The target is a NUDIX domain-containing protein from Chloroflexota.

Target sequence: MSTIKYCSSCATEMILKPFENINRFFCINCDRMEFIDPKVVTGVLFTIKSKVLLIQRNLEPQRGKWTFPAGFVDRGEKVEDAAIREVFEETGYIVELDKLIGVYSQKNDPIILIVYGGHVVGGEITDNSEVQSIQTFPIDKLPVLAFERDQKIIDEWMEQ

Starting nanobody, numbered sequentially along the chain: QVQLQESGGGLVQAGGSLRLSCAASGNIREFLGMGWYRQAPGKEREFVAGIMSPGVTKYADSVKGRFTISRDNAKNTVYLQMNSLKPEDTAVYYCAVFQRDPLNPNKLNHYWGQGTQVTVSS

Every structure and binding outcome here comes from prediction, and none has been measured.

## Trial 1: Y59->I and R100->T

The starting nanobody, the first template, takes Y59->I in CDR2 and R100->T in CDR3, and the modelled interface improves. R100 forms a salt bridge with target D81, but also brings its positive charge close to target K78. The short, neutral threonine hydrogen-bonds to both, which plausibly suits this patch of mixed charge better. Position 59 only grazes target T126 with either side chain. Binder L108 also shifts its packing from target I84 to E96. Both mutations enter the template.

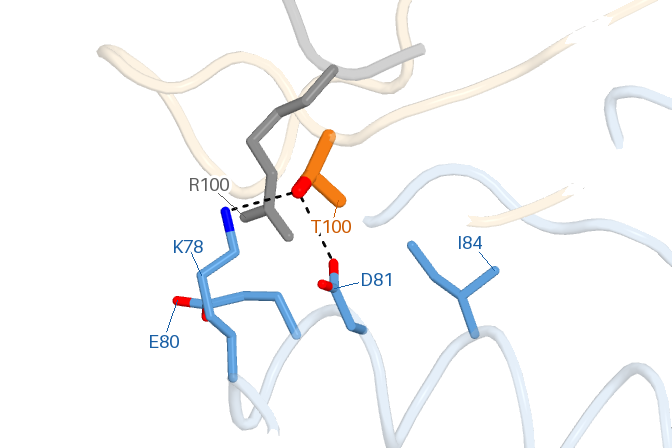
R100->T beside target K78, E80, D81 and I84, with the old side chain in gray, the new one in orange and target residues in blue. Dashes in these pictures mark polar contacts in a single prediction; the text counts only contacts that most of the models share.

## Trial 2: L32->R

With L32->R in CDR1, predicted binding is weaker. Leucine rests against target D81 and I84, whereas arginine finds no lasting partner, even with an aspartate nearby. Binder F31 takes over those contacts and F98 reaches target V121, but T100 loses its hydrogen bond to target K78. A long, charged side chain seems a poor substitute for leucine beside the nonpolar I84. The template keeps L32.

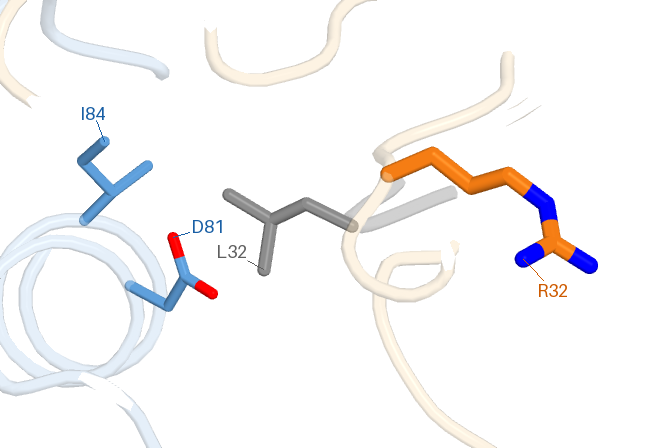
L32->R with target D81 and I84.

## Trial 3: G50->I and P105->L

Combining G50->I in CDR2 with P105->L in CDR3 sends computed binding sharply down. I50 presses on target F88, which glycine hardly reaches, and L105 lies against target E80 just as proline does. Meanwhile binder F47 comes away from target G123, and binder M52 from target I84. The added bulk at 50 may displace its neighbours, and removing proline may loosen CDR3, but the two effects cannot be separated here. Neither mutation is kept.

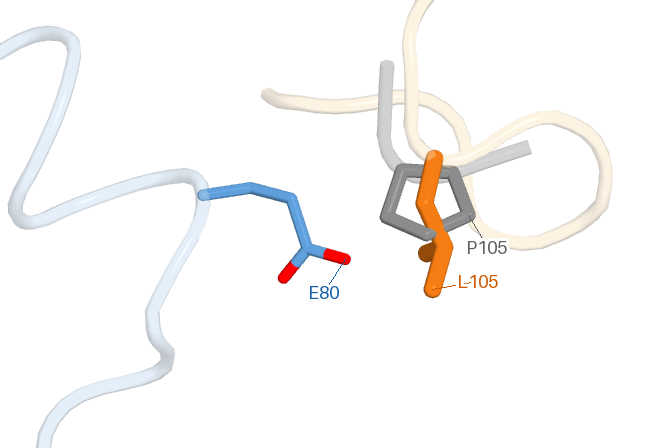
P105->L next to target E80.

## Trial 4: G50->Y and K58->L

Two CDR2 mutations, G50->Y and K58->L, have a strongly negative predicted effect. In the template, K58 runs along target F88, E89, G92 and T126 and hydrogen-bonds to the backbone of E89. The variant cannot be placed reliably on the target, so its contacts are unknown. A leucine side chain cannot supply that hydrogen bond, and a tyrosine ring may not fit where there was only glycine; either could account for the loss. The template stays as it is.

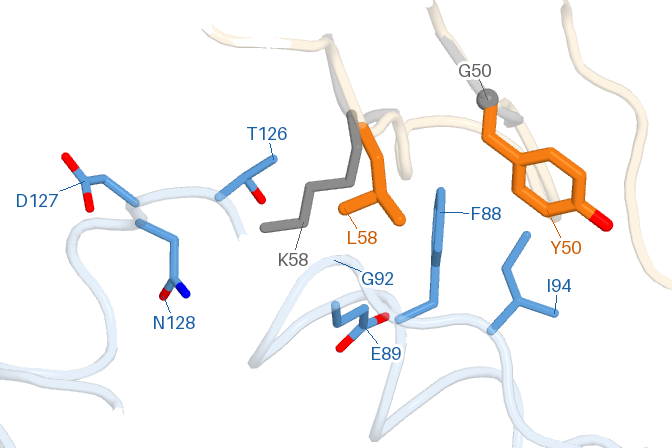
K58->L and G50->Y, with the variant laid onto the template's pose, near target F88, E89, G92, I94 and T126.

## Trial 5: N106->L

After N106->L in CDR3, the nanobody is predicted to bind more tightly. Asparagine meets only target L97, through packing and a backbone-to-backbone hydrogen bond. Leucine lacks that bond in this model but spreads across target L97, K99 and Y116. A leucine, an aromatic ring and the hydrocarbon stem of a lysine offer a largely nonpolar surface, which likely favors a hydrophobic partner over an amide. This mutation is made alone, so the gain is its own. L106 joins the template.

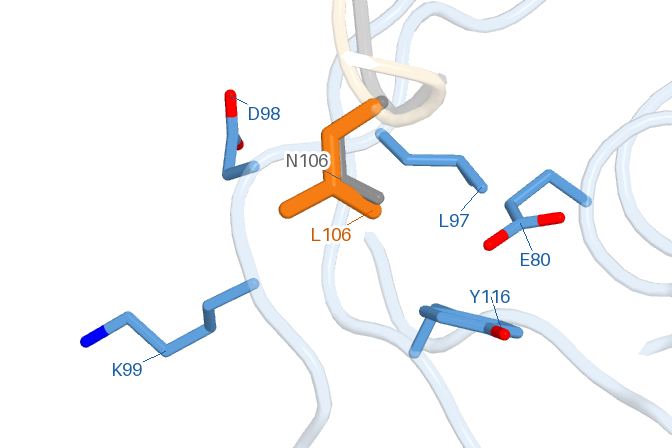
N106->L among target E80, L97, D98, K99 and Y116.

## Trial 6: F98->R and L108->F

CDR3 receives F98->R and L108->F, and the modelled interface deteriorates badly. R98 still touches target I94, but puts a charge against a hydrophobic side chain. F108 covers target I84, E96 and L97, more than leucine does, yet the backbone hydrogen bond from 108 to E96 disappears. Farther away, binder K58 gains a hydrogen bond to target T126, and binder D61 comes near the similarly charged target E124. The cost may lie in partly burying the arginine or in distorting the loop to fit the ring. Both mutations are dropped.

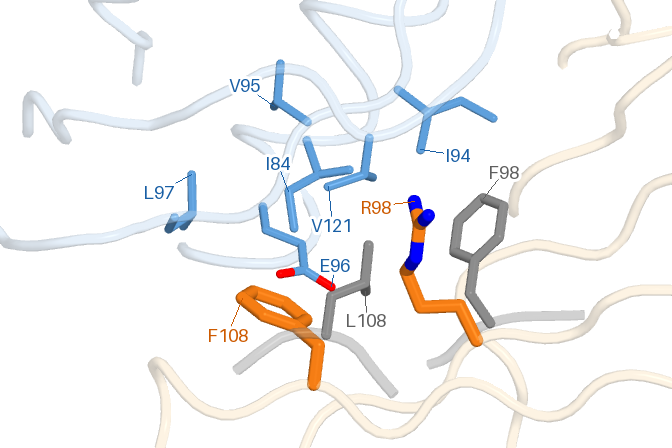
L108->F and F98->R with target I84, I94, E96, L97 and V121.

## Trial 7: L106->V

Shortening the side chain with L106->V makes predicted binding weaker. Valine stays on target L97 and Y116 and makes the backbone hydrogen bond with L97, but no longer reaches target K99. Binder M52 also loses touch with target R85. Asparagine and valine both show that backbone bond and both trail leucine, which suggests that side-chain reach and shape make the difference. L106 remains.

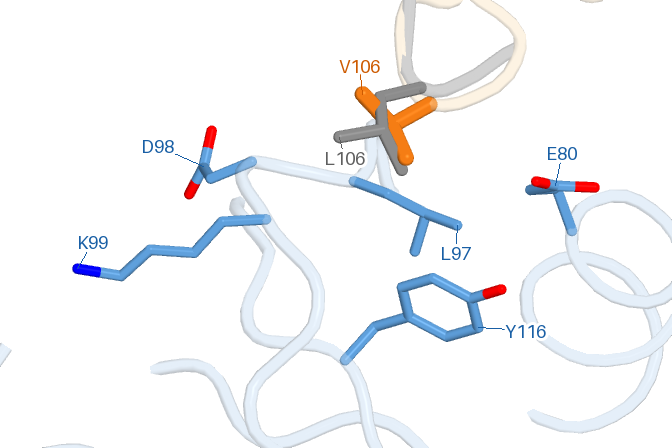
L106->V facing target L97, K99 and Y116.

## Trial 8: V56->I and F98->Y

With V56->I in CDR2 and F98->Y in CDR3, computed binding goes up. The partners are unchanged: position 56 sits on target F88 and E89, and position 98 on target I94. Binder H110 even loses its contact with target V121, so the contacts do not explain the gain. Isoleucine may fill its space more fully, and tyrosine keeps the ring while adding a polar edge, but neither can be credited alone. The template takes both.

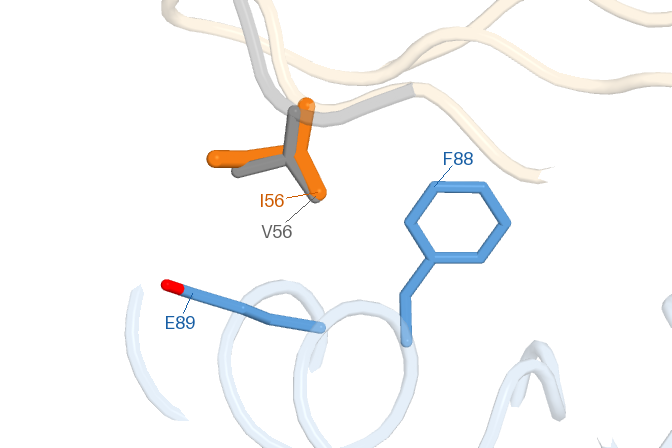
V56->I against target F88 and E89.

## Trial 9: G50->I and K58->Y

The variant carrying G50->I and K58->Y is predicted to bind far more weakly. Locally it looks sound. I50 meets target F88 and I94, while Y58 keeps lysine's packing partners and hydrogen-bonds to the target backbone at F88 and E89, where lysine bonds at E89 and D127. Binder M52, however, lifts off target I84, R85 and I94. M52 also loses contact in trial 3, which shares I50, so crowding from that residue is a reasonable suspicion, though Y58 may contribute. The template is unchanged.

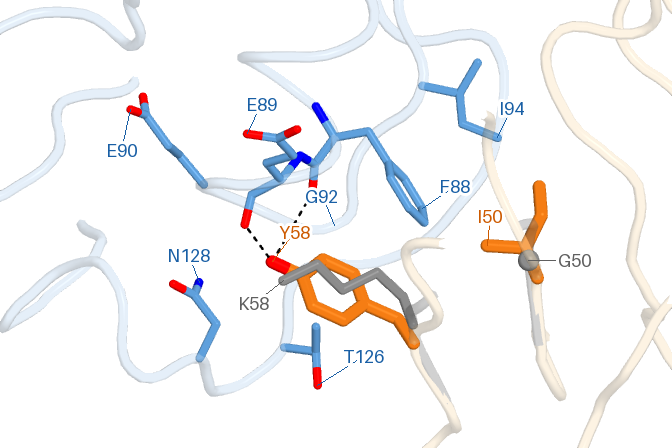
K58->Y and G50->I around target F88, E89, G92, I94 and T126.

## Trial 10: P105->V and L106->I

The adjacent CDR3 mutations P105->V and L106->I make the modelled interface deteriorate severely. V105 still lies on target E80. I106 keeps target L97 and Y116, trades K99 for D98 and loses the backbone hydrogen bond to L97 that leucine makes in the current template. The backbone bond from binder L108 to target E96 goes too, as does the contact of M52 with target R85. Consecutive beta-branched residues, without proline's constraint, may pull the loop out of line with the target strand. Neither is carried forward.

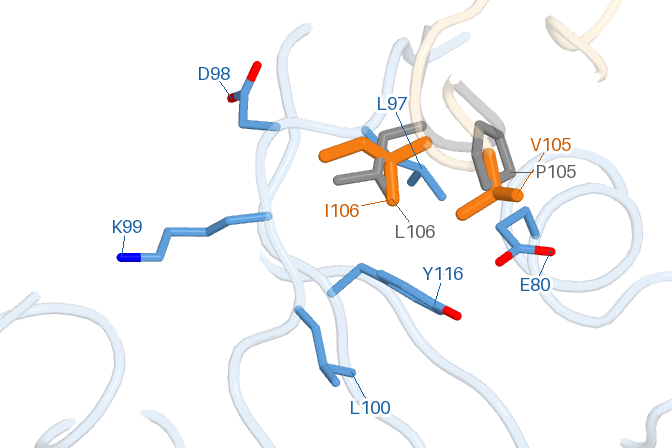
L106->I and P105->V with target E80, L97, D98, K99 and Y116.

## Trial 11: L32->F and S53->K

Pairing L32->F in CDR1 with S53->K in CDR2 leaves predicted binding about the same. F32 gives up leucine's hold on target D81 and I84. Where serine only brushes target R85, K53 lies along it and forms a salt bridge with target D74, at the price of bringing positive charges together. Binder M52 loses target I84, and T100 loses its hydrogen bond to target D81. The gains and losses may simply cancel. The template retains L32 and S53.

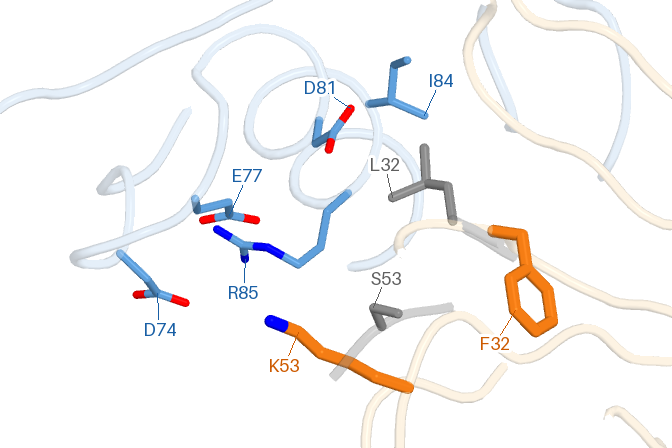
L32->F and S53->K near target D74, D81, I84 and R85.

## Trial 12: G50->V and I51->R

For G50->V and I51->R in CDR2, the predicted effect is roughly neutral. V50 contacts target F88 and I94, and R51 loses isoleucine's marginal touch on F88. Around target D127, an unfavorable approach by binder D61 and a salt bridge from binder K64 both vanish. M52 keeps its contacts this time, suggesting that position 50 has room for valine even if larger residues crowd it. With no net gain, neither mutation is adopted.

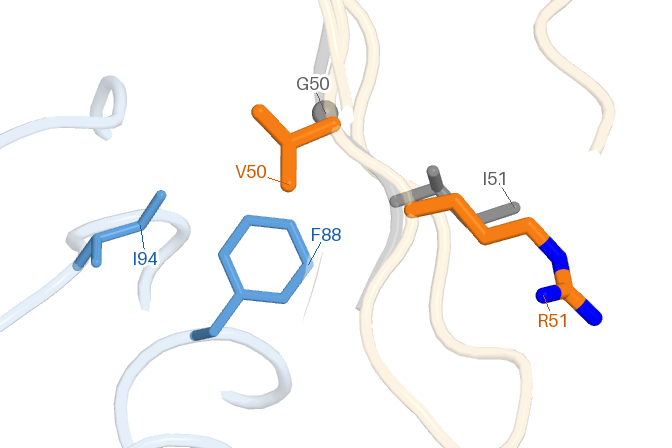
G50->V and I51->R beside target F88 and I94.

## Trial 13: L32->D and L108->G

When L32->D in CDR1 accompanies L108->G in CDR3, computed binding drops steeply. No dependable bound arrangement emerges, so any explanation rests on the template's contacts. Aspartate at 32 would put a negative charge beside target D81 and remove nonpolar cover from I84. Glycine at 108 removes the side chain lying on target E96 and may make the backbone too flexible to hold its hydrogen bond there. Both leucines stay.

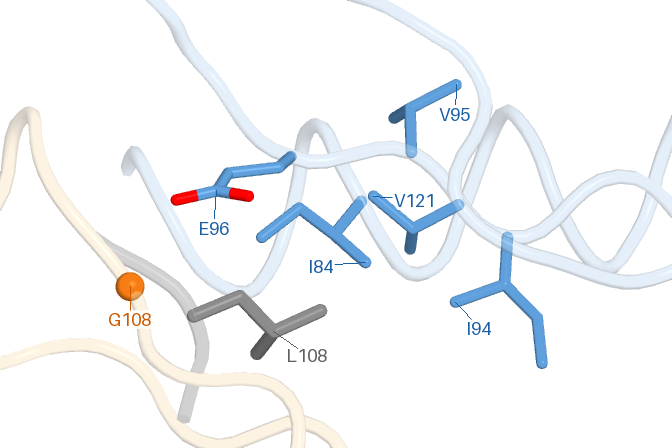
L108->G with target I84, I94, V95, E96 and V121.

## Trial 14: G33->I and H110->Q

With G33->I in CDR1 and H110->Q in CDR3, predicted binding is stronger. Neither old residue has a stable contact in the template. I33 now settles on target F88 and I94, while Q110 just skims target V121. Binder M52 lets go of target I84 and I94, so losing those contacts is not always costly. New hydrophobic packing by I33 is the likelier source of the gain, although it is not tested alone. Both mutations pass into the template.

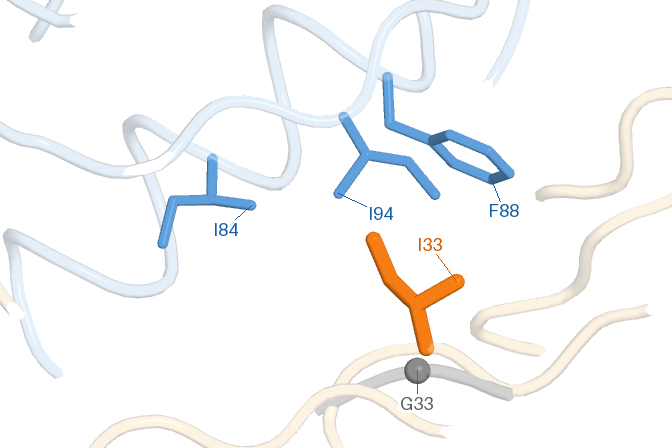
G33->I facing target I84, F88 and I94.

## Trial 15: I59->Y

Restoring the original CDR2 residue with I59->Y leaves computed binding essentially unchanged. Either side chain makes only glancing contact with target T126. This indifference suggests that R100->T supplies the gain in trial 1, although the surrounding design has changed since then. The template keeps I59.

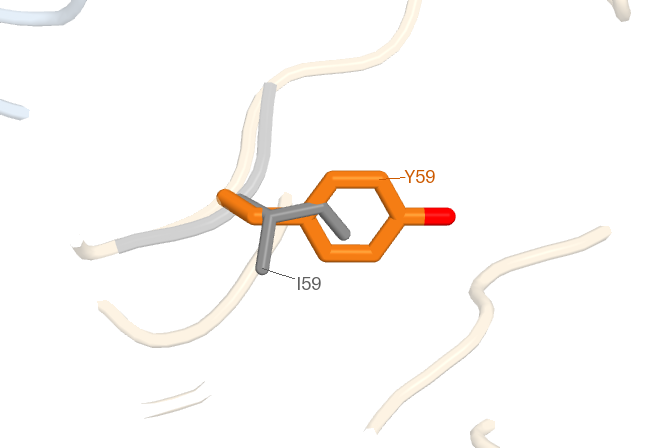
I59->Y, with no target residue close enough to be drawn.

## The final design

The best design overall is the template from trial 14: QVQLQESGGGLVQAGGSLRLSCAASGNIREFLIMGWYRQAPGKEREFVAGIMSPGITKIADSVKGRFTISRDNAKNTVYLQMNSLKPEDTAVYYCAVYQTDPLNPLKLNQYWGQGTQVTVSS

It carries G33->I, V56->I, Y59->I, F98->Y, R100->T, N106->L and H110->Q. It is predicted to bind far more tightly than the starting nanobody, and its interface is modelled with confidence.

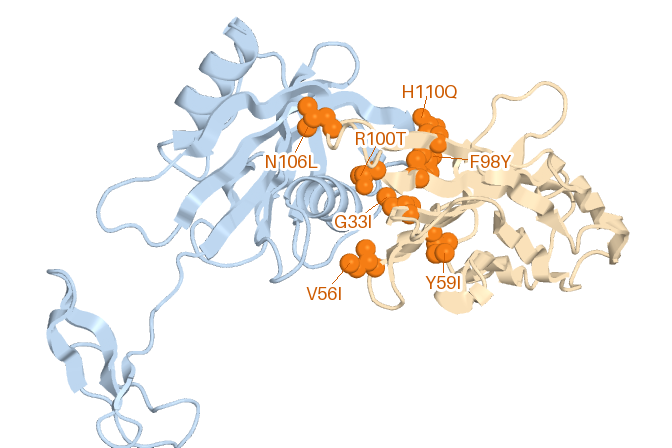
The whole final complex, with the target in pale blue, the binder in pale orange and side chains that differ from the start as orange spheres.

## What this target wants from a binder

The predictions favor well-fitted nonpolar side chains over the target helix bearing I84 and F88 and the neighbouring strand residue I94. Binder L32 covers target D81 and I84, I33 spans F88 and I94, and M52 and I56 lie on R85 and F88. An aromatic residue suits binder position 98, where tyrosine meets target I94 and V121. Binder K58 combines packing along its stem with a hydrogen bond to the backbone of target E89. Framework residues Y37 and F47 hold the target loop around G123, though neither is varied here.

In CDR3, the predictions favor small, neutral, polar T100 near the opposite charges of target K78 and D81. They also favor keeping P105, L106 and L108, with the leucines making backbone hydrogen bonds to target L97 and E96. The most direct evidence is at binder position 106, where leucine against target L97 and Y116 outperforms both asparagine and valine.

The models argue against charge at binder position 32 and anything larger than valine at 50. They also disfavor the variants that replace K58, P105 or L108 or put arginine at 98. Apart from L32->R, these warnings come from paired mutations, so the blame is uncertain. Extra contact at a mutated residue is not enough to raise predicted binding, and it should be weighed against the packing and backbone hydrogen bonds lost around it.